Side-chain substitutions in a nanobody against ribonuclease VapC

The target is ribonuclease VapC from the Terrabacteria group: MANHAPVAYLDSSALIKLVIPEPESDALRVSLARWDRHAASALVRTEVVRAVVRVDGAARDPARLVVRALTLIAVSDEILDHAAELEPSGLRTLDSVHLASALALGDVLGPFVTYDVRLQDAARAAGLDVVAPG

The starting nanobody, numbered sequentially along its chain: QVQLVESGGGLVQAGGSLRLSCAASGSTISDYIMGWYRQAPGKQRELVAVILFGVSTHYADSVEGRSTISSDNAKNTVYLQLSSLKPEDTAVYYCNALRGGRRPGDGAYDYWGQGTQVTVSS

Here is the predicted structure of the unmutated complex.
Amino acid sequence: MANHAPVAYLDSSALIKLVIPEPESDALRVSLARWDRHAASALVRTEVVRAVVRVDGAARDPARLVVRALTLIAVSDEILDHAAELEPSGLRTLDSVHLASALALGDVLGPFVTYDVRLQDAARAAGLDVVAPG
Amino acid sequence: QVQLVESGGGLVQAGGSLRLSCAASGSTISDYIMGWYRQAPGKQRELVAVILFGVSTHYADSVEGRSTISSDNAKNTVYLQLSSLKPEDTAVYYCNALRGGRRPGDGAYDYWGQGTQVTVSS
């Protein structure tokens, strides 16, 4: 069945705010409720869990539940090769995988949600609709 | 302090359906990962379903295709619709509101209701 609803893509910086209360967390939740589908890279299974556990070990289970509620994009050979070529050359490796994963969604991609300023800049330069509610 | 009150349990014949409700007070459900769990006698409590943002859901394999979790933010209530019920679905069903803390030692903010009994007869 054709899917016409846009997909909100979240990187780890956004996902962490859904697990750990931060000043932007309420606004983020309100904004994300506007989309029916939410996606992230499969990297977040590791990235988000490790990040929240450094704050509080009890956040592990909440983090795993958040990740399970997302559509996860596999880190394919094509995504890895694309990420390697993304501008600017100073973009960190994991950020480039997030950007490539979002770009792989093509026409169904809605907002690209990240609070990392370097990734925001790269995503805007790539033509994405960058969102950081708060 | 979040308080959760479940309702809608009862005795139902195999193949039947039930709709469980979880009314929350003391905080807005959108601040939490809301979920339903169940525990049969002598068994560990197990996940049934979770919902984020009123739209993003995950279901345990044992109930996938036979259950629907949903929320009504205006009523601050989460629902679990169970259908095609089997005797093995017999359990106490619990509503849960879960959120991680911000710093070491805060612990998870983990609130549970008192539970509602679902009994499925053959």

Every structure and effect here is computed rather than measured, with outcomes drawn from comparisons of predicted interfaces.

1. The first design makes p.Ala108Val in the nanobody's CDR3 and is computed to be neutral against the starting sequence, which remains the baseline. Ala108 rests against target Ala58, and valine keeps that contact while reaching target Pro62 as well. Elsewhere, binder His58 gains a hydrogen bond to target Arg68. There seems to be room for a branched side chain here, but little reward for filling it.

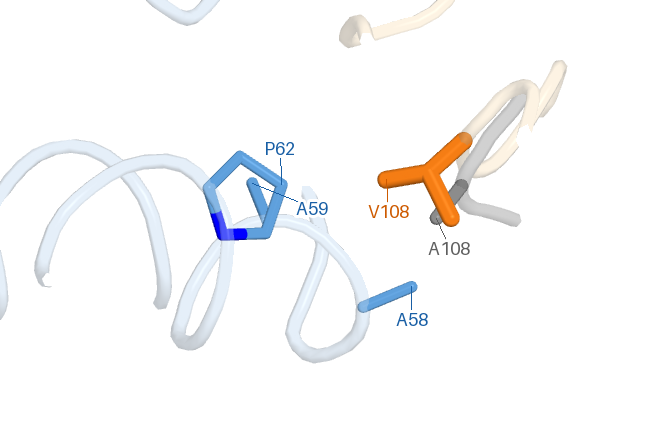
The p.Ala108Val site with target Ala58, Ala59 and Pro62, showing the old side chain in gray, the new one in orange and target residues in blue. Throughout, dashed lines are the polar contacts of just the one model drawn; the discussion ignores those that don't recur across predictions.

2. In CDR2, p.Leu52Lys is computed to be unfavorable and is dropped. Leu52 lies against target Val66 and Ala69, a nonpolar patch on a helix, whereas the lysine variant cannot be placed on the target with confidence. The likely difficulty is that a charged amine would have to shed water next to side chains that offer it no polar partner.

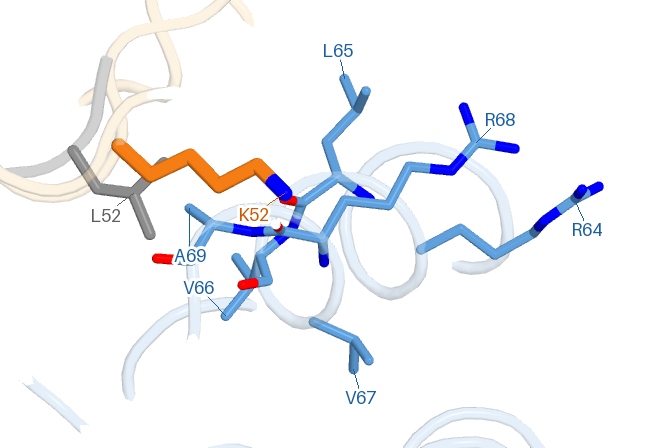
The p.Leu52Lys variant laid onto the earlier pose, with target residues Arg64 through Ala69.

3. The CDR3 substitution p.Arg103Lys is computed to make no real difference, so the baseline stands. Arg103 only grazes target Val55 and Asp56, and lysine grazes Asp56 alone. The main-chain hydrogen bond from binder Gly100 to target Val19 is also lost. Keeping the positive charge at such a lightly engaged position probably explains why so little changes overall.

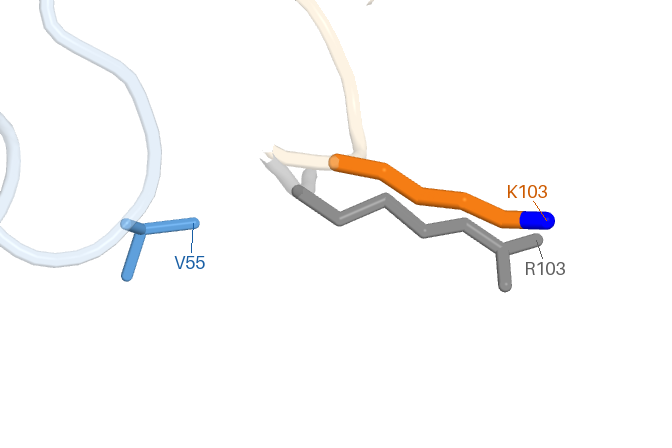
The p.Arg103Lys substitution beside target Val55.

4. With p.Ala108Thr, the effect is computed to be neutral, and alanine stays. Where the alanine methyl group touches target Ala58, threonine forms a hydrogen bond to the backbone of that residue. A hydroxyl gives up bonds to water to make such a contact, so the net gain may be small. Neither this polar side chain nor the similarly shaped valine improves on alanine.

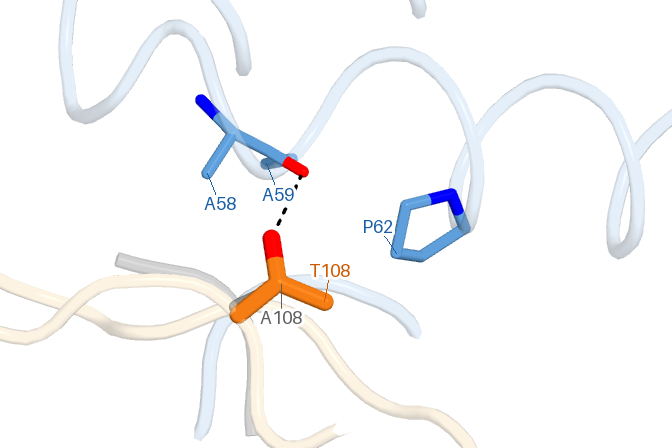
The p.Ala108Thr substitution with target Ala58, Ala59 and Pro62.

5. Next comes p.His58Asp in CDR2, which is computed to be neutral and is not kept. His58 leans on target Arg68; aspartate does too, and adds a salt bridge. The pose shifts, bringing binder Leu47 onto target Arg68 and binder Tyr109 onto target Ala58 and Ala59, and moving binder Asp31 away from the like charge of target Asp26. However, binder Ile33 leaves target Pro62, and the bond from binder Gly100 to target Val19 breaks. These gains and losses plausibly cancel.

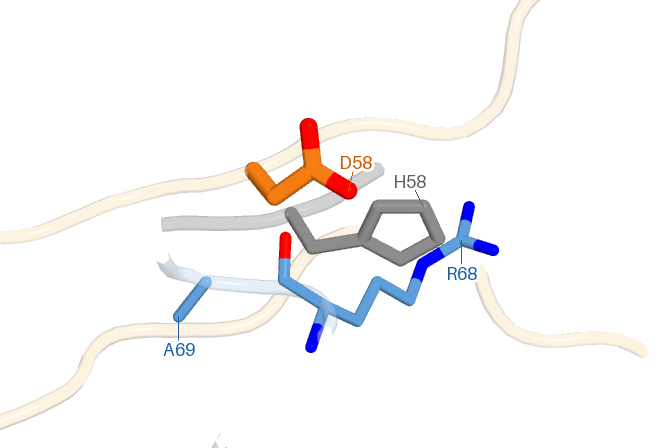
The p.His58Asp substitution with target Arg68 and Ala69.

6. The design carrying p.Ser56Tyr, also in CDR2, is computed to be unfavorable, leaving the baseline unchanged. Ser56 hydrogen-bonds to His38 on a target strand and sits against target Ala69. With tyrosine, no reliable arrangement of the complex emerges. A large, rigid ring may be hard to fit between those residues, and its hydroxyl would lie far from where serine holds its own.

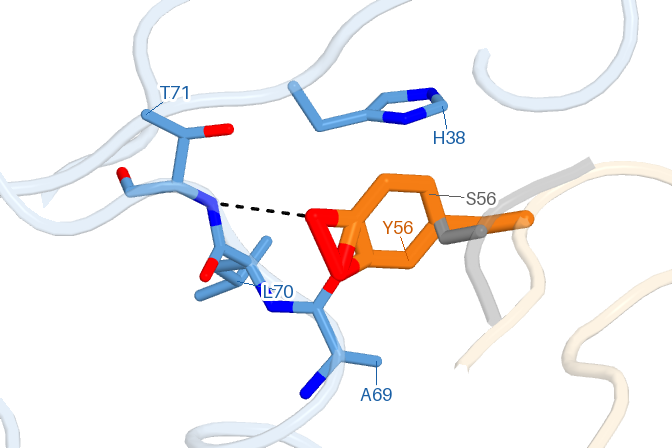
The p.Ser56Tyr substitution with target His38, Ala69, Leu70 and Thr71.

7. Exchanging a CDR2 aromatic ring for an acid, p.Phe53Asp, is computed to be unfavorable, and phenylalanine is retained. Phe53 nestles among target Leu18, Arg29, Leu32, Ala33 and His38, while the aspartate variant has no trustworthy pose. This largely hydrophobic site presumably needs nonpolar bulk, which a short carboxylate cannot supply even with target Arg29 nearby as a possible partner.

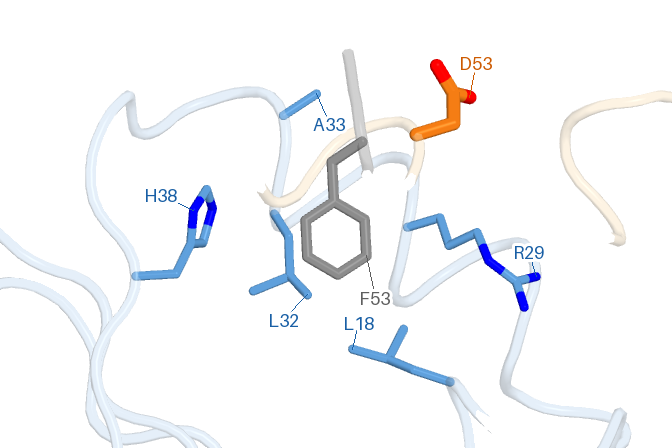
The p.Phe53Asp substitution among target Leu18, Arg29, Leu32, Ala33 and His38.

8. Near the start of CDR3, p.Leu98Thr is computed to be strongly favorable and becomes the new baseline. Leu98 presses on target Pro62, whereas the smaller threonine only brushes Pro62 and Leu65. The new interactions appear elsewhere: the backbone of binder Ser30 hydrogen-bonds to target Arg29, and binder framework residue Leu47 meets target Leu65. One reading is that leucine props the surfaces apart, and trimming it lets the rest of the nanobody settle.

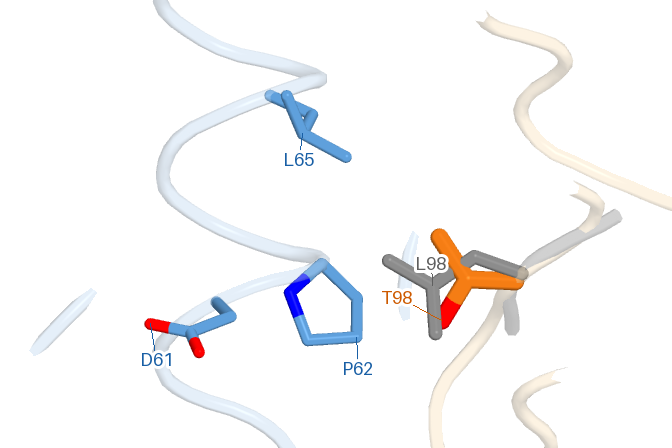
The p.Leu98Thr substitution with target Asp61, Pro62 and Leu65.

9. On the Thr98 baseline, p.Gly107Ser in CDR3 is computed to be unfavorable and is discarded. Gly107 hydrogen-bonds through its backbone to Asp56 in a target loop, but serine makes no lasting contact. Binder Leu47 also comes off target Leu65, and binder Arg102 off target Pro21. Glycine allows backbone angles that other residues resist, so adding a side chain may reshape CDR3.

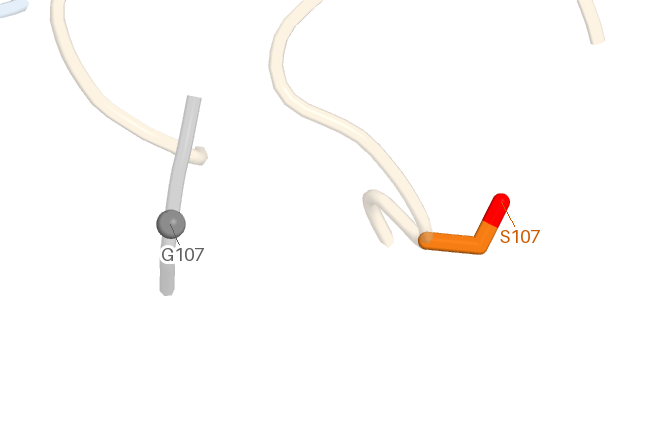
The p.Gly107Ser site, with the old binder laid onto the new pose and no target residue close enough to draw.

10. For p.Arg99Phe in CDR3, the result is computed to be strongly unfavorable, so arginine stays. Both side chains lie against target Pro21, and that contact alone does not explain the drop. Binder Thr98 closes onto target Pro62 and Leu65, and binder Gly101 gains a main-chain bond to target Val19. Meanwhile, target Arg29 loses its hydrogen bond with binder Ser30 and its salt bridge with binder Asp31, and binder Leu47 leaves target Leu65. The cost may therefore fall largely on the polar contacts of CDR1.

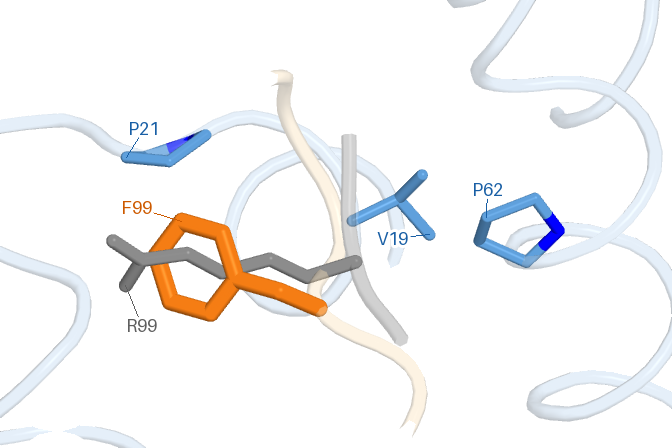
The p.Arg99Phe substitution with target Val19, Pro21 and Pro62.

11. The substitution p.Gly107Asn is computed to be unfavorable and is set aside. Asparagine finds no stable partner to replace the glycine backbone bond to target Asp56. The salt bridge from binder Asp31 to target Arg29 disappears, as does the contact of binder Arg102 with target Pro21. Since serine and asparagine both fall short despite their polar groups, glycine's compactness or flexibility is probably what counts.

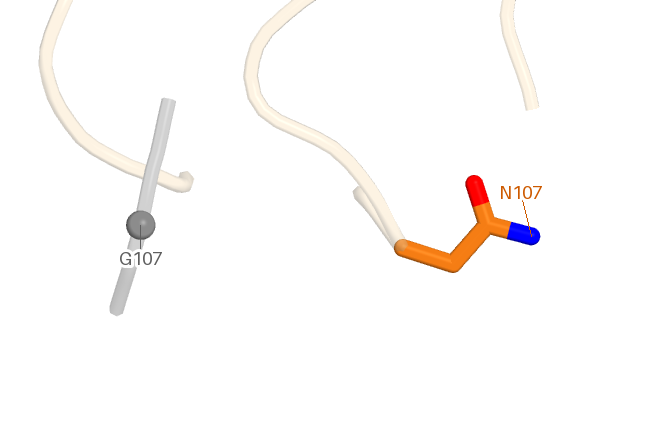
The p.Gly107Asn site, with the old binder superimposed on the new pose and no target residue within drawing range.

12. Back in CDR2, p.Ser56Met is computed to be favorable and joins Thr98 in the baseline. Methionine gives up serine's hydrogen bond to target His38 and instead lies along His38, Ala69 and Leu70. Binder Val55 now meets target Leu32 and Ala33, although binder Ser30, Ile33 and Leu47 lose their respective contacts with target Arg29, Val66 and Leu65. Given the tyrosine result, size alone is unlikely to be the benefit; a flexible nonpolar chain can probably follow a surface that a rigid ring cannot.

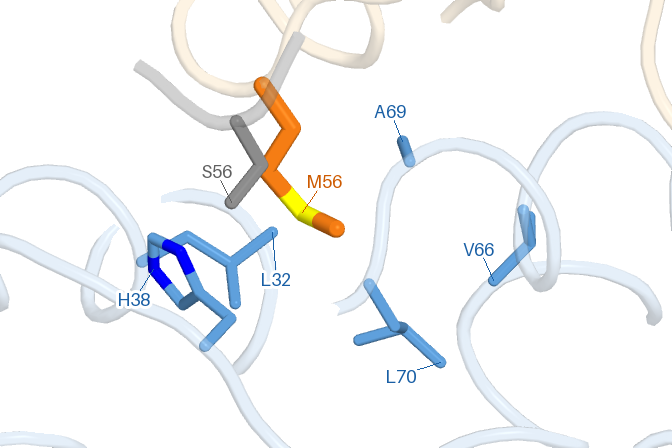
The p.Ser56Met substitution with target Leu32, His38, Val66, Ala69 and Leu70.

13. Adding a hydroxyl in CDR3 through p.Ala108Ser is computed to be neutral, and the baseline holds. In this background Ala108 no longer has a persistent contact with the target, and serine makes none either. Together with the earlier valine and threonine designs, this suggests a position that accepts various small side chains and contributes little.

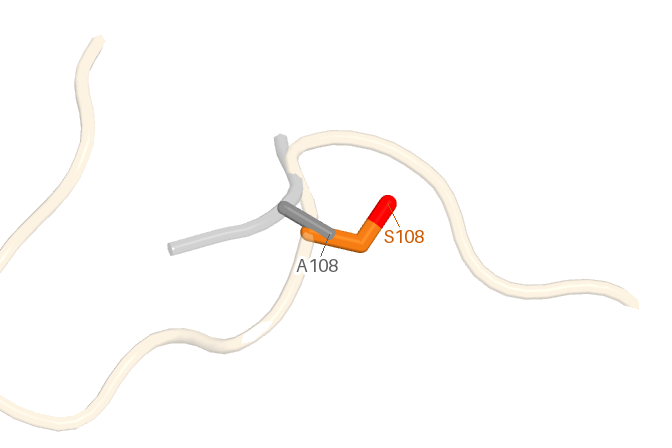
The p.Ala108Ser site, with no target residue near enough to be shown.

14. At the next CDR3 position, p.Tyr109Lys is computed to be unfavorable and is not carried forward. Tyr109 hydrogen-bonds to target Asp56 and rests against both Asp56 and Ala58. Lysine could in principle pair with the aspartate, yet it forms no consistent contact. The ring likely provides a broad packing surface and a well-positioned hydroxyl, which a mobile charge does not replace.

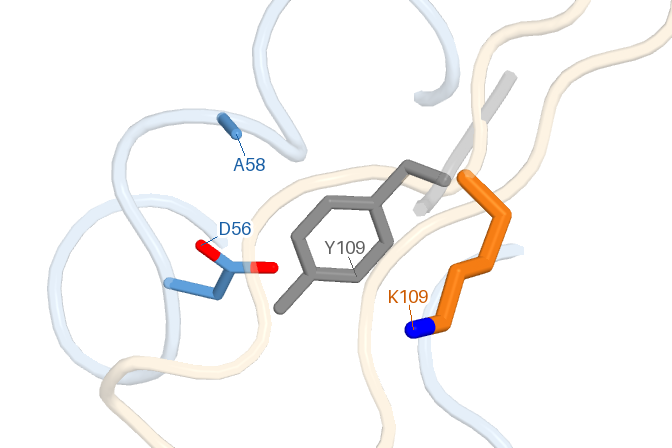
The p.Tyr109Lys substitution with target Asp56 and Ala58.

15. Enlarging a CDR2 side chain with p.Val55Phe is computed to have no appreciable effect, so valine remains. Binder Val55 touches Leu32 and Ala33 on a target helix, while phenylalanine touches only Ala33. The extra bulk seems to be tolerated without being used, as might be expected at the rim of a hydrophobic patch.

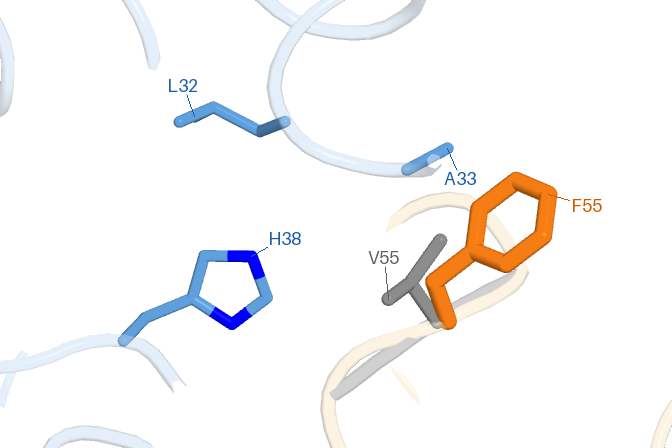
The p.Val55Phe substitution with target Leu32, Ala33 and His38.

16. Shortening a CDR2 side chain with p.Leu52Val is computed to be favorable, and this design becomes the baseline. Leucine contacts target Val66 and Ala69, whereas valine keeps only Val66. Binder Asp31 is no longer close to the like charge of target Asp26, the main-chain bond to target Val19 passes from binder Gly100 to Gly101, and binder Met56 leaves target Leu70. Unlike lysine, valine keeps the position nonpolar, and its smaller size may permit a better seating, though the contacts do not establish the cause.

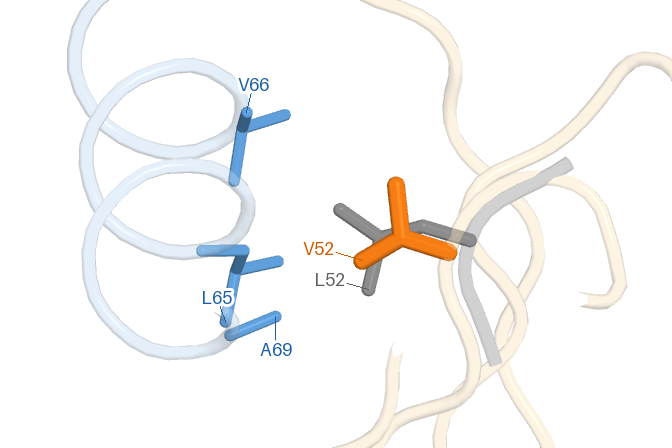
The p.Leu52Val substitution with target Leu65, Val66 and Ala69.

17. The CDR2 substitution p.His58Tyr is computed to be neutral, and histidine is kept. In this baseline, His58 lies against target Arg68 and Ala69 and hydrogen-bonds to the Arg68 backbone. Tyrosine preserves the packing without the bond. Histidine, aspartate and tyrosine all maintain contact with Arg68, which suggests that the exact chemistry here matters little.

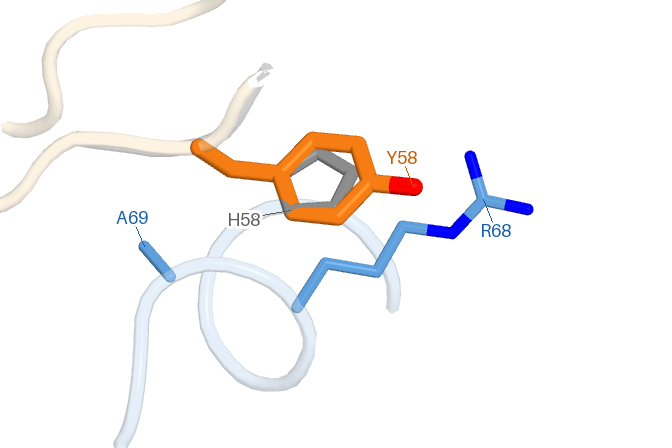
The p.His58Tyr substitution with target Arg68 and Ala69.

The best design overall is design 16, which combines p.Leu52Val, p.Ser56Met and p.Leu98Thr. It is computed to be far more favorable than the starting nanobody, and its interface is predicted with confidence.

Its sequence: QVQLVESGGGLVQAGGSLRLSCAASGSTISDYIMGWYRQAPGKQRELVAVIVFGVMTHYADSVEGRSTISSDNAKNTVYLQLSSLKPEDTAVYYCNATRGGRRPGDGAYDYWGQGTQVTVSS

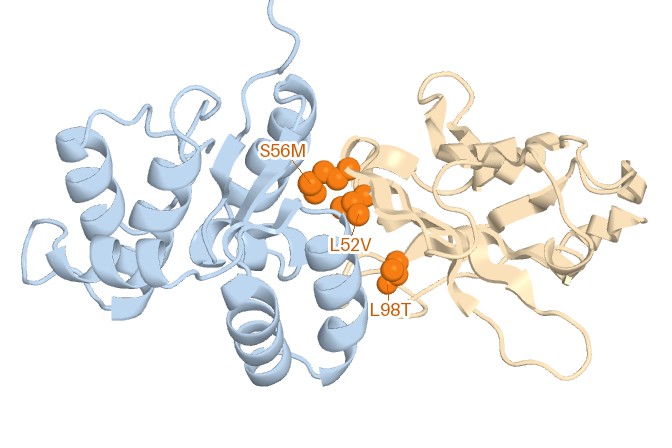
The whole final complex, with the target in pale blue, the binder in pale orange and the side chains that differ from the start as orange spheres.

Against this target, the predictions favor a nonpolar binder surface centered on CDR2. Phe53 supplies an aromatic ring for target Leu18, Arg29 and Leu32, with binder Val55 alongside on target Leu32 and Ala33. Position 56 does best with flexible methionine against target His38 and Ala69, and position 52 with compact valine against target Val66. From CDR1, Ile33 covers target Pro62, Leu65 and Val66, and Asp31 forms a salt bridge with target Arg29, though neither position is tested by substitution. Facing the target helix that carries Pro62 and Val66, smaller beta-branched residues are preferred to leucine at both 52 and 98, apparently because overall fit matters more than their own contacts.

In CDR3, the predictions favor keeping Arg99, Gly107 and Tyr109, although of these only Tyr109, against target Ala58, has a clear contact in the final complex. The loop also holds target Val19 through the Gly101 backbone and target Pro21 through Arg103. The changes to avoid are lysine at 52 or 109, aspartate at 53, a bulky ring at 56 or 99, and a side chain at 107. The alternatives tried at binder positions 55, 58, 103 and 108 are tolerated but bring no predicted gain in binding, even when they add a hydrogen bond or a salt bridge.